The binder covers a surface of a Bacillales N-acetylmuramoyl-L-alanine amidase that is built mostly from loops, with contributions from helices and a strand. Small and polar residues lie there alongside aromatic rings and basic side chains.

Target sequence: MVQIRQHLVSTAVAIKVTGGHKNTRKKVCIHETDNTKKGSGADNHARLQANGNSRQASWHWTVDDKEAVQSFTHDYQCWAAGSTKGNNEAIHIEMCVNADGDYVRTVQNTAALVAKILKEENLTINDVVQHNYYSGKNCPSKMRSKSTPIPWSSFLQIVKSIMQPPIPNNTVKDDDKMQFTNETLKAAVRDYLKQAVDKKLIDKSHLEKFDAGTMTSGDFEGLKIIIAQRNI

Starting minibinder, 75 residues: GLRMTPDTLQDLQSFAYRALPKSPPSRRPAIEEFLRRADSLDPHTPKPTPDQIREVVRLLRERFGDDPELRRILR

The predicted pose of the binder on its target:
């Protein structure tokens, strides 16, 4: 889980460095700062934006190995994409590449932030693009290099894995409620239990547990053994 | 002098990035210096001068003047 905070740019500064509240929020665009200086992390870049960035550039989030810092709400048309289309439609995230930072951790933190944004904005993995998509710039340059520890395809897989809800673990089946693929199979199990109750091999409370949907696969396997033993 | 809106300047930067590998080596330094200055997030890096912008525009028009995207940008 990445540490997230806001250091929102004032309205007075935002007027000078954005196109206003016009962002359609259809994409998430990944950049690198290309600033390798020691200390040039997320806080440093957030302060740069808050102090009135004279570069006539703006972007929504800066991420390093410690945190993700938001500078603009997503409805701002930030000047980051190198194209009018990308400025109008994308939420722009800058990954820090400072010399004293852990780049792998930065990429992992960015993936966690992207997963959160995709969920909040009702977007999919297909809506995540590189700065290169809009601008033609070799950006995010370290991730795009042949020696990158985490290439783009791996980054997207990390985002996807964070977005997936926990899959019910098949190893919990022994202690989890029974599940049936069709009603004919469910009815067959119920008939088996009812016949055992009618023969007084098990108490009716077991059938009641089945009907309530609270019988586990482990309960049923145990009852099969008990019924077999008693029906000798 | 030649002045550009932030959106038009960004479009010029994007065109220049795509044009760079198609440009002869003798022209690349002027384009690269423009891009380095225009794209830097460091407040201590000088912005492109009007002369640098004009030179890049001249170089791009000379080789890519028929490109519809460049004409749209410089309209």
């Amino acid at each position: 889980m990445v540490q997230i905070r806001q250091h929102l740019v004032s309205t007075a500064v935002a007027i000078k460095v954005t196109g206003g509240h016009k962002n359609t929020r259809k994409k998430v665009c990944i950049h690198e700062t290309d600033n390798t200086k020691k200390g040039s992390g997320a806080d440093n870049h957030a302060r740069l934006q808050a102090n009135g960035n004279s570069r006539q550039a703006s972007w929504h989030w800066t991420v390093d190995d410690k945190e993700a810092v938001q500078s603009f709400t997503h409805d701002y048309q930030c000047w980051a994409a190198g194209s009018t289309k990308g400025n109008n439609e994308a939420i722009h995230i800058e990954m820090c590449v400072n010399a004293d930072g852990d780049y792998v951790r930065t990429v992992q933190n960015t993936a966690a932030l992207v997963a959160k944004i995709l969920k909040e904005e009702n977007l999919t993995i297909n809506d995540v693009v590189q700065h290169n998509y809009y601008s033609g710039k070799n950006c995010p340059s370290k991730m795009r290099s042949k020696s990158t520890p985490i290439p783009w395809s791996s980054f997207l897989q990390i985002v996807k894995s964070i977005m997936q809800p926990p899959i019910p673990n098949n190893t919990v089946k022994d202690d989890d409620k029974m599940q049936f693929t069709n009603e004919t199979l469910k009815a067959a199990v119920r008939d088996y239990l009812k016949q055992a109750v009618d023969k007084k091999l098990i108490d009716k409370s077991h059938l009641e547990k089945f009907d309530a949907g609270t019988m586990t696969s482990g309960d049923f396997e145990g009852l099969k053994i008990i019924i077999a033993q008693r029906n000798i | 002098g030649l002045r550009m809106t932030p959106d038009t300047l960004q479009d010029l930067q994007s065109f220049a990035y795509r044009a760079l590998p198609k440009s002869p080596p003798s022209r690349r330094p002027a384009i690269e210096e423009f891009l380095r200055r225009a794209d830097s997030l460091d407040p201590h890096t000088p912005k492109p001068t009007p002369d640098q912008i004009r030179e890049v525009v001249r170089l791009l028009r000379e080789r890519f003047g028929d490109d519809p995207e460049l004409r749209r940008i410089l309209r």

Every structure and every effect on binding described here is a computational prediction, not a measurement. Mutations are always in the binder, and each variant is made from and compared with the template, the best design so far. The first template is the starting design, whose position on the target is uncertain.

## Variant 1

Q10L/R18K/D39E, spanning the first and second helices, is predicted to weaken binding. It removes a polar amide and exchanges two charged residues for others of like charge. Neither design docks reliably, so contacts cannot explain the loss.

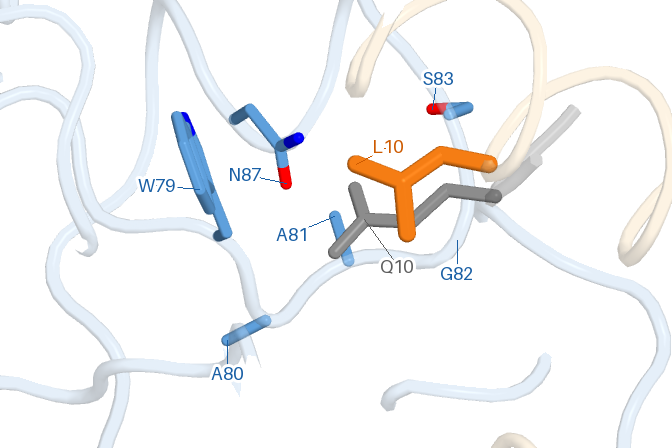
Q10L near target W79, G82 and N87, with the old side chain gray, the new one orange and target residues blue. Throughout, dashed lines are the polar contacts of just the one model drawn; the text counts only contacts that most of the models share.

## Variant 2

Weaker binding is predicted for D39L/D42E/K47E. The second helix loses an acid, while the following loop gains a longer acid and a charge reversal. Placement remains uncertain, and no single mutation can be blamed.

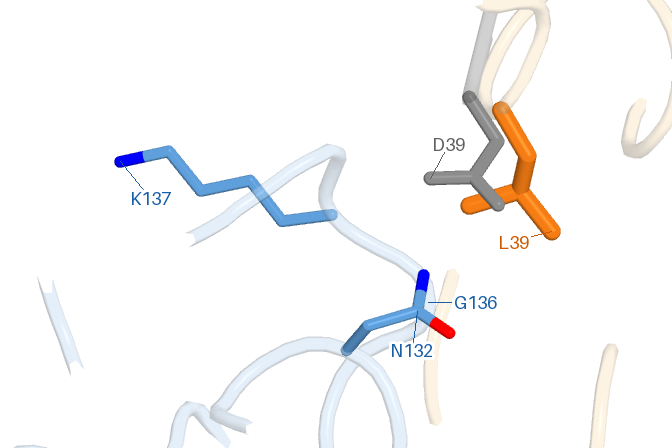
D39L near target N132, G136 and K137, with the old binder laid onto the new pose.

## Variant 3

S14D/Y17L/R18K, all in the first helix, is expected to weaken binding. The helix gains a negative charge and loses an aromatic ring, but there is no dependable interface against which to interpret this.

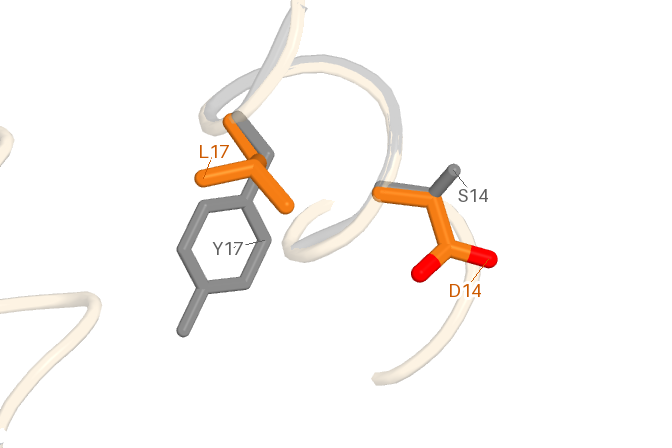
S14D and Y17L, with the old binder laid onto the new pose and no target residue close enough to draw.

## Variant 4

The loop mutation T45P is predicted to weaken binding. Proline restricts the backbone and removes its amide hydrogen, though whether this matters is unclear while the docking is unresolved.

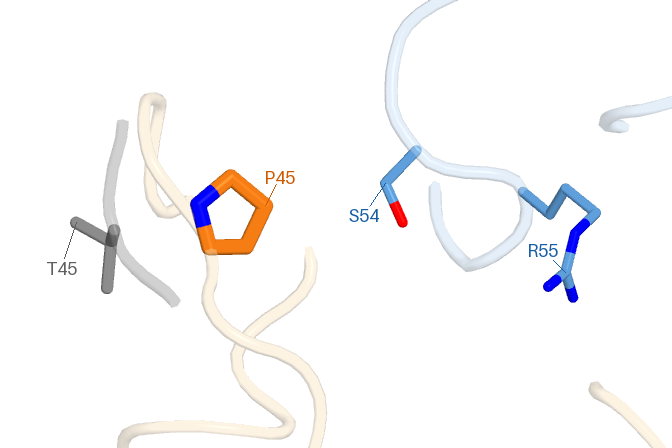
T45P near target S54 and R55.

## Variant 5

K47P leaves predicted binding about the same. This proline replaces a flexible, positive side chain in the same loop without settling the binder on the target. The starting design remains the template.

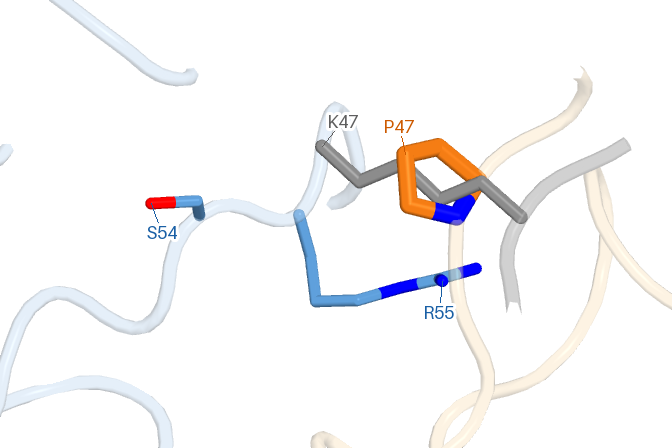
K47P near target S54 and R55.

## Variant 6

L9R, in the first helix, is predicted to strengthen binding. The binder now takes a defined position, with R9 hydrogen-bonding to the backbone of target Q56. Leucine's side chain cannot make such a bond, which may help explain the gain. This variant becomes the template.

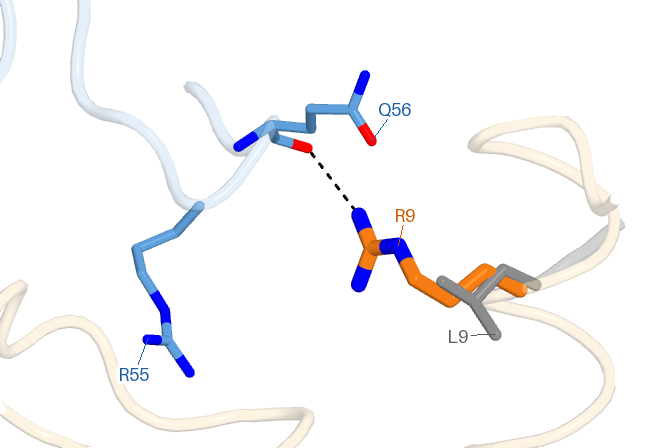
L9R near target R55 and Q56.

## Variant 7

On the new template, T45P is again predicted to weaken binding. The backbone of binder T45 hydrogen-bonds to target R55 in the template, whereas the variant cannot be placed reliably. Both tests fit the inference that proline distorts this part of the loop.

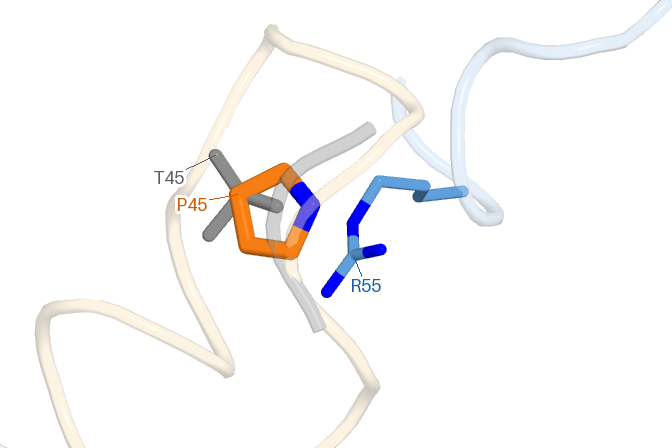
T45P beside target R55.

## Variant 8

R9H/L41A/D42E is predicted to weaken binding greatly. In the template, binder R9 bonds to the backbone of target Q56, loop residue L41 rests against target T33 and W59, and binder D42 forms a salt bridge with target K37. The variant has no dependable pose. Shrinking leucine to alanine plausibly costs hydrophobic contact, but the other mutations may contribute.

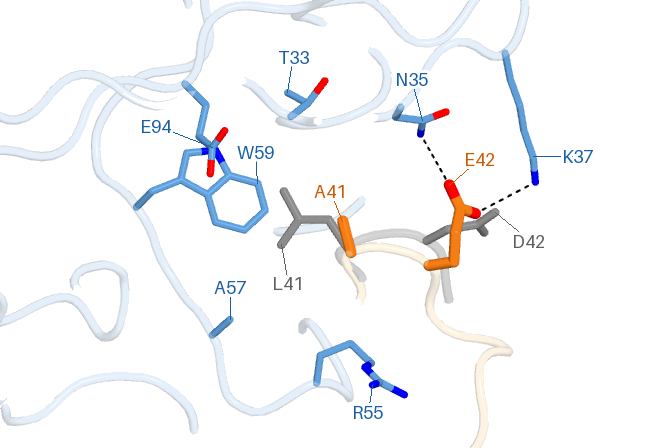
L41A and D42E with target T33, K37, R55 and W59.

## Variant 9

Predicted binding weakens sharply with Q10V/R18Q/A38S. In the template's first helix, Q10 hydrogen-bonds to target N87 and the backbone of target W79, while R18 bonds to the backbone of target Y134. A38, in the second helix, only grazes target R55. The docking becomes uncertain, perhaps because valine cannot supply glutamine's polar bonds, although that mutation is not isolated.

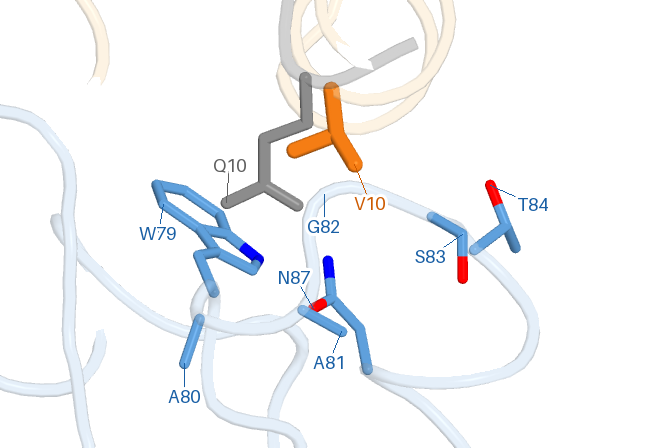
Q10V near target W79, G82 and N87.

## Variant 10

S14G/R27E/K47P is predicted to strengthen binding greatly. In the first helix, S14 gives up its bond to the backbone of target S135, and G14 forms a backbone-to-backbone hydrogen bond with target G82. Position 27, in the second helix, has no persistent contact before or after, and loop position 47 loses a bond to the backbone of target S54.

Elsewhere, binder D7 gains hydrogen bonds to target Q77 and T84. Binder Q10 loses its bond to the backbone of target W79, and binder Y17 and R18 lose contact with target G136. Glycine may let the helix settle closer to the target, but the credit belongs to the set. All three mutations join L9R in the template.

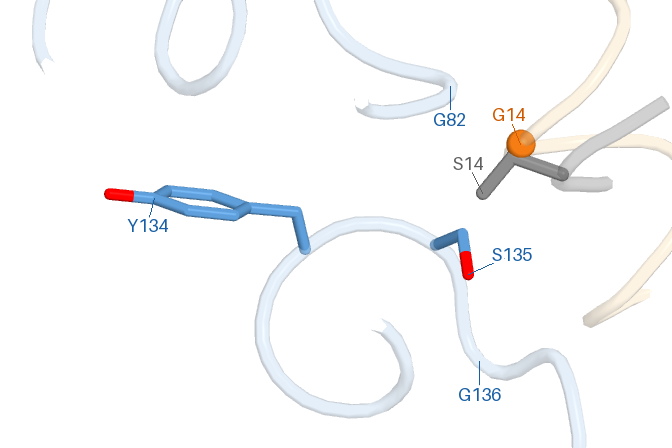
S14G with target G82, Y134, S135 and G136.

## Variant 11

Q10Y alone is predicted to weaken binding severely. Binder Q10 nestles against target W79, G82 and N87, hydrogen-bonding to the backbone of target A81 and G82. Tyrosine instead lies against target Q56, A57 and W79 and bonds to the Q56 backbone. Binder D7 also trades target Q77 and T84 for W79. The site appears to suit a slender polar amide, consistent with the losses in variants carrying leucine or valine.

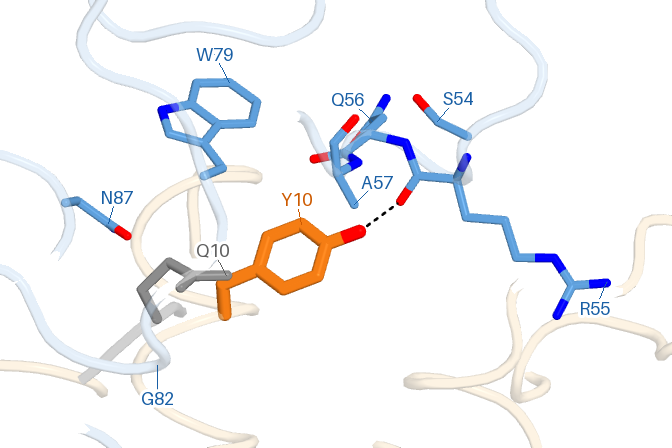
Q10Y with target Q56, A57, W79, G82 and N87.

## Variant 12

With R9Y/D39T/L41M, predicted binding is essentially unchanged. Binder Y9 has no lasting contact with target Q56, and binder T39 merely brushes target K137, where aspartate forms a salt bridge. Binder M41 preserves leucine's contacts with target T33, H45, W59 and E94 and its backbone bond to target N35, suggesting that another sizeable hydrophobic residue can fill this site. The template is retained.

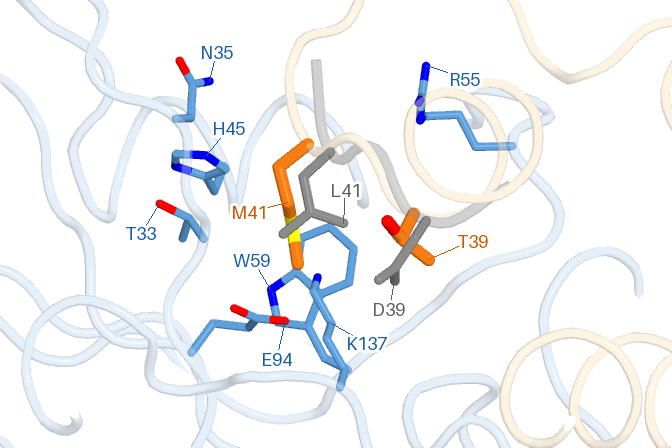
L41M and D39T with target T33, H45, W59, E94 and K137.

## Variant 13

D39L is expected to weaken binding substantially. Leucine still touches target K137 but cannot form the salt bridge, and binder Y17 loses contact with target S135. Because threonine is tolerated in variant 12, the missing charge may not be the whole explanation. A bulkier, wholly nonpolar side chain may sit poorly beside the lysine.

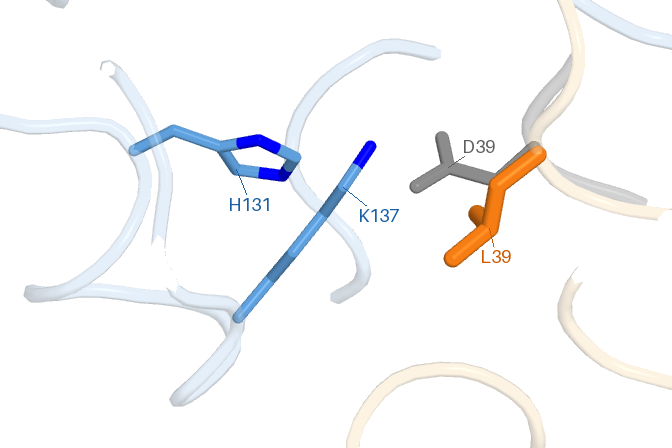
D39L near target H131 and K137.

## Variant 14

For Y17L, the prediction is much weaker binding. Tyrosine lies against target S135 and K137, whereas leucine reaches only K137. Binder P43 also loses contact with target L48. The broad ring probably covers this loop better than a shorter, branched side chain can.

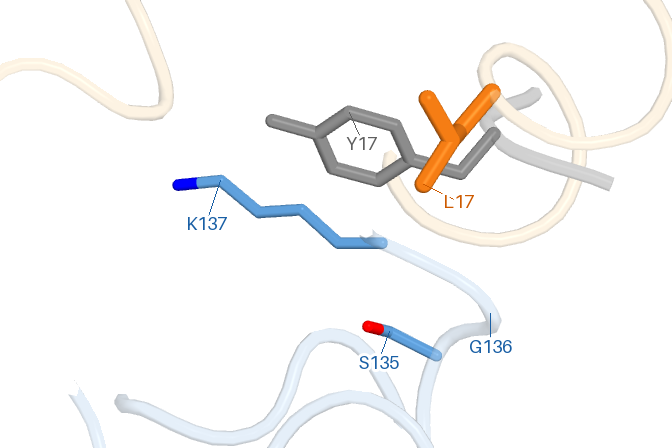
Y17L with target S135, G136 and K137.

## Variant 15

Q10W/D11S/G14Q is predicted to weaken binding drastically. In the template, these first-helix residues hold one stretch of the target: Q10 bonds to target A81 and G82, D11 to target T84, and G14 to target G82. The variant cannot be docked reliably. Crowding at positions 10 and 14 and a shorter side chain at 11 are plausible causes that cannot be separated.

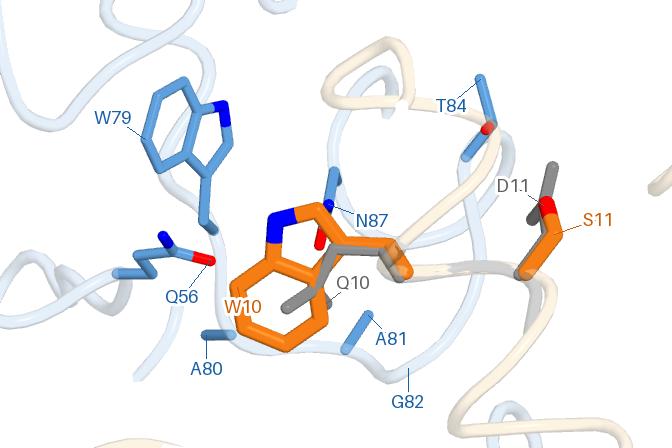
Q10W and D11S near target W79, G82 and T84, with the variant laid onto the earlier design's pose.

## Variant 16

The charge reversal R9E makes little difference to predicted binding. Arginine lies against target Q56 and hydrogen-bonds to it, while glutamate makes only glancing contact. Together with variant 12, this suggests that the arginine, helpful in the starting design, is dispensable in the present template. R9 nevertheless stays.

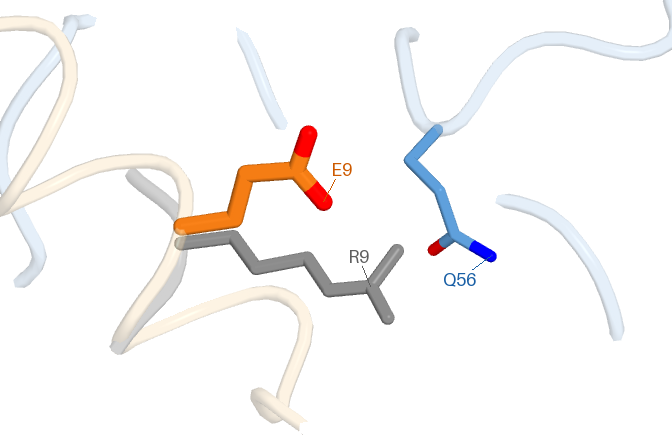
R9E beside target Q56.

## Variant 17

D11E/Y17F/R18W, in the first helix, is predicted to weaken binding considerably. Binder E11 keeps aspartate's contacts with target S83 and T84. Binder F17 retains target K137 but exchanges S135 for G136, and binder W18 loses arginine's bond to the backbone of target S135. Binder D7 leaves target Q77 and T84 for W79, and binder D39 comes close to the like-charged target D34. The changes suggest a shifted interface, without identifying which mutation is responsible.

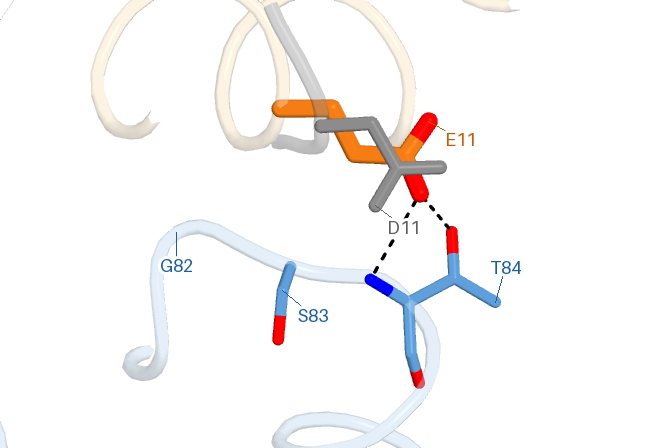
D11E with target G82, S83 and T84.

## What the predictions favor

The best design is variant 10, carrying L9R/S14G/R27E/K47P. It has a confidently modelled interface and is predicted to bind far more strongly than the starting design.

Final sequence: GLRMTPDTRQDLQGFAYRALPKSPPSERPAIEEFLRRADSLDPHTPPPTPDQIREVVRLLRERFGDDPELRRILR

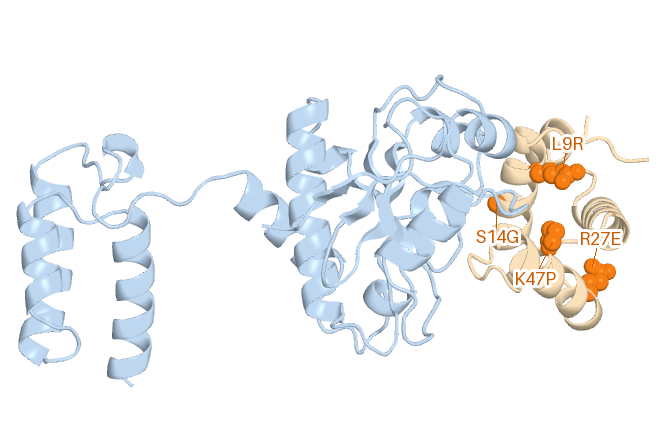
The final complex, with the target pale blue, the binder pale orange and side chains that differ from the start as orange spheres.

The predictions favor a first helix that meets exposed target backbone with polar groups. Binder Q10, bonding to target A81 and G82, and Y17, covering target S135 and K137, have the clearest support from single mutations. Less direct evidence favors acids at binder positions 7 and 11, near target K22, Q77 and T84, glycine at 14 against target G82, and arginine at 18 reaching target S135.

Beyond that helix, the models favor aspartate, or possibly threonine, at binder position 39 beside target K137. Position 41 suits leucine or methionine against target T33, H45, W59 and E94, while the backbone of binder S40 and D42 bonds to target R55. Binder position 9 appears tolerant once the rest is in place.

The predictions argue against aromatic bulk at binder position 10 and leucine at 17 or 39. Proline at 45 is also disfavored, although it is tested only in the earlier templates.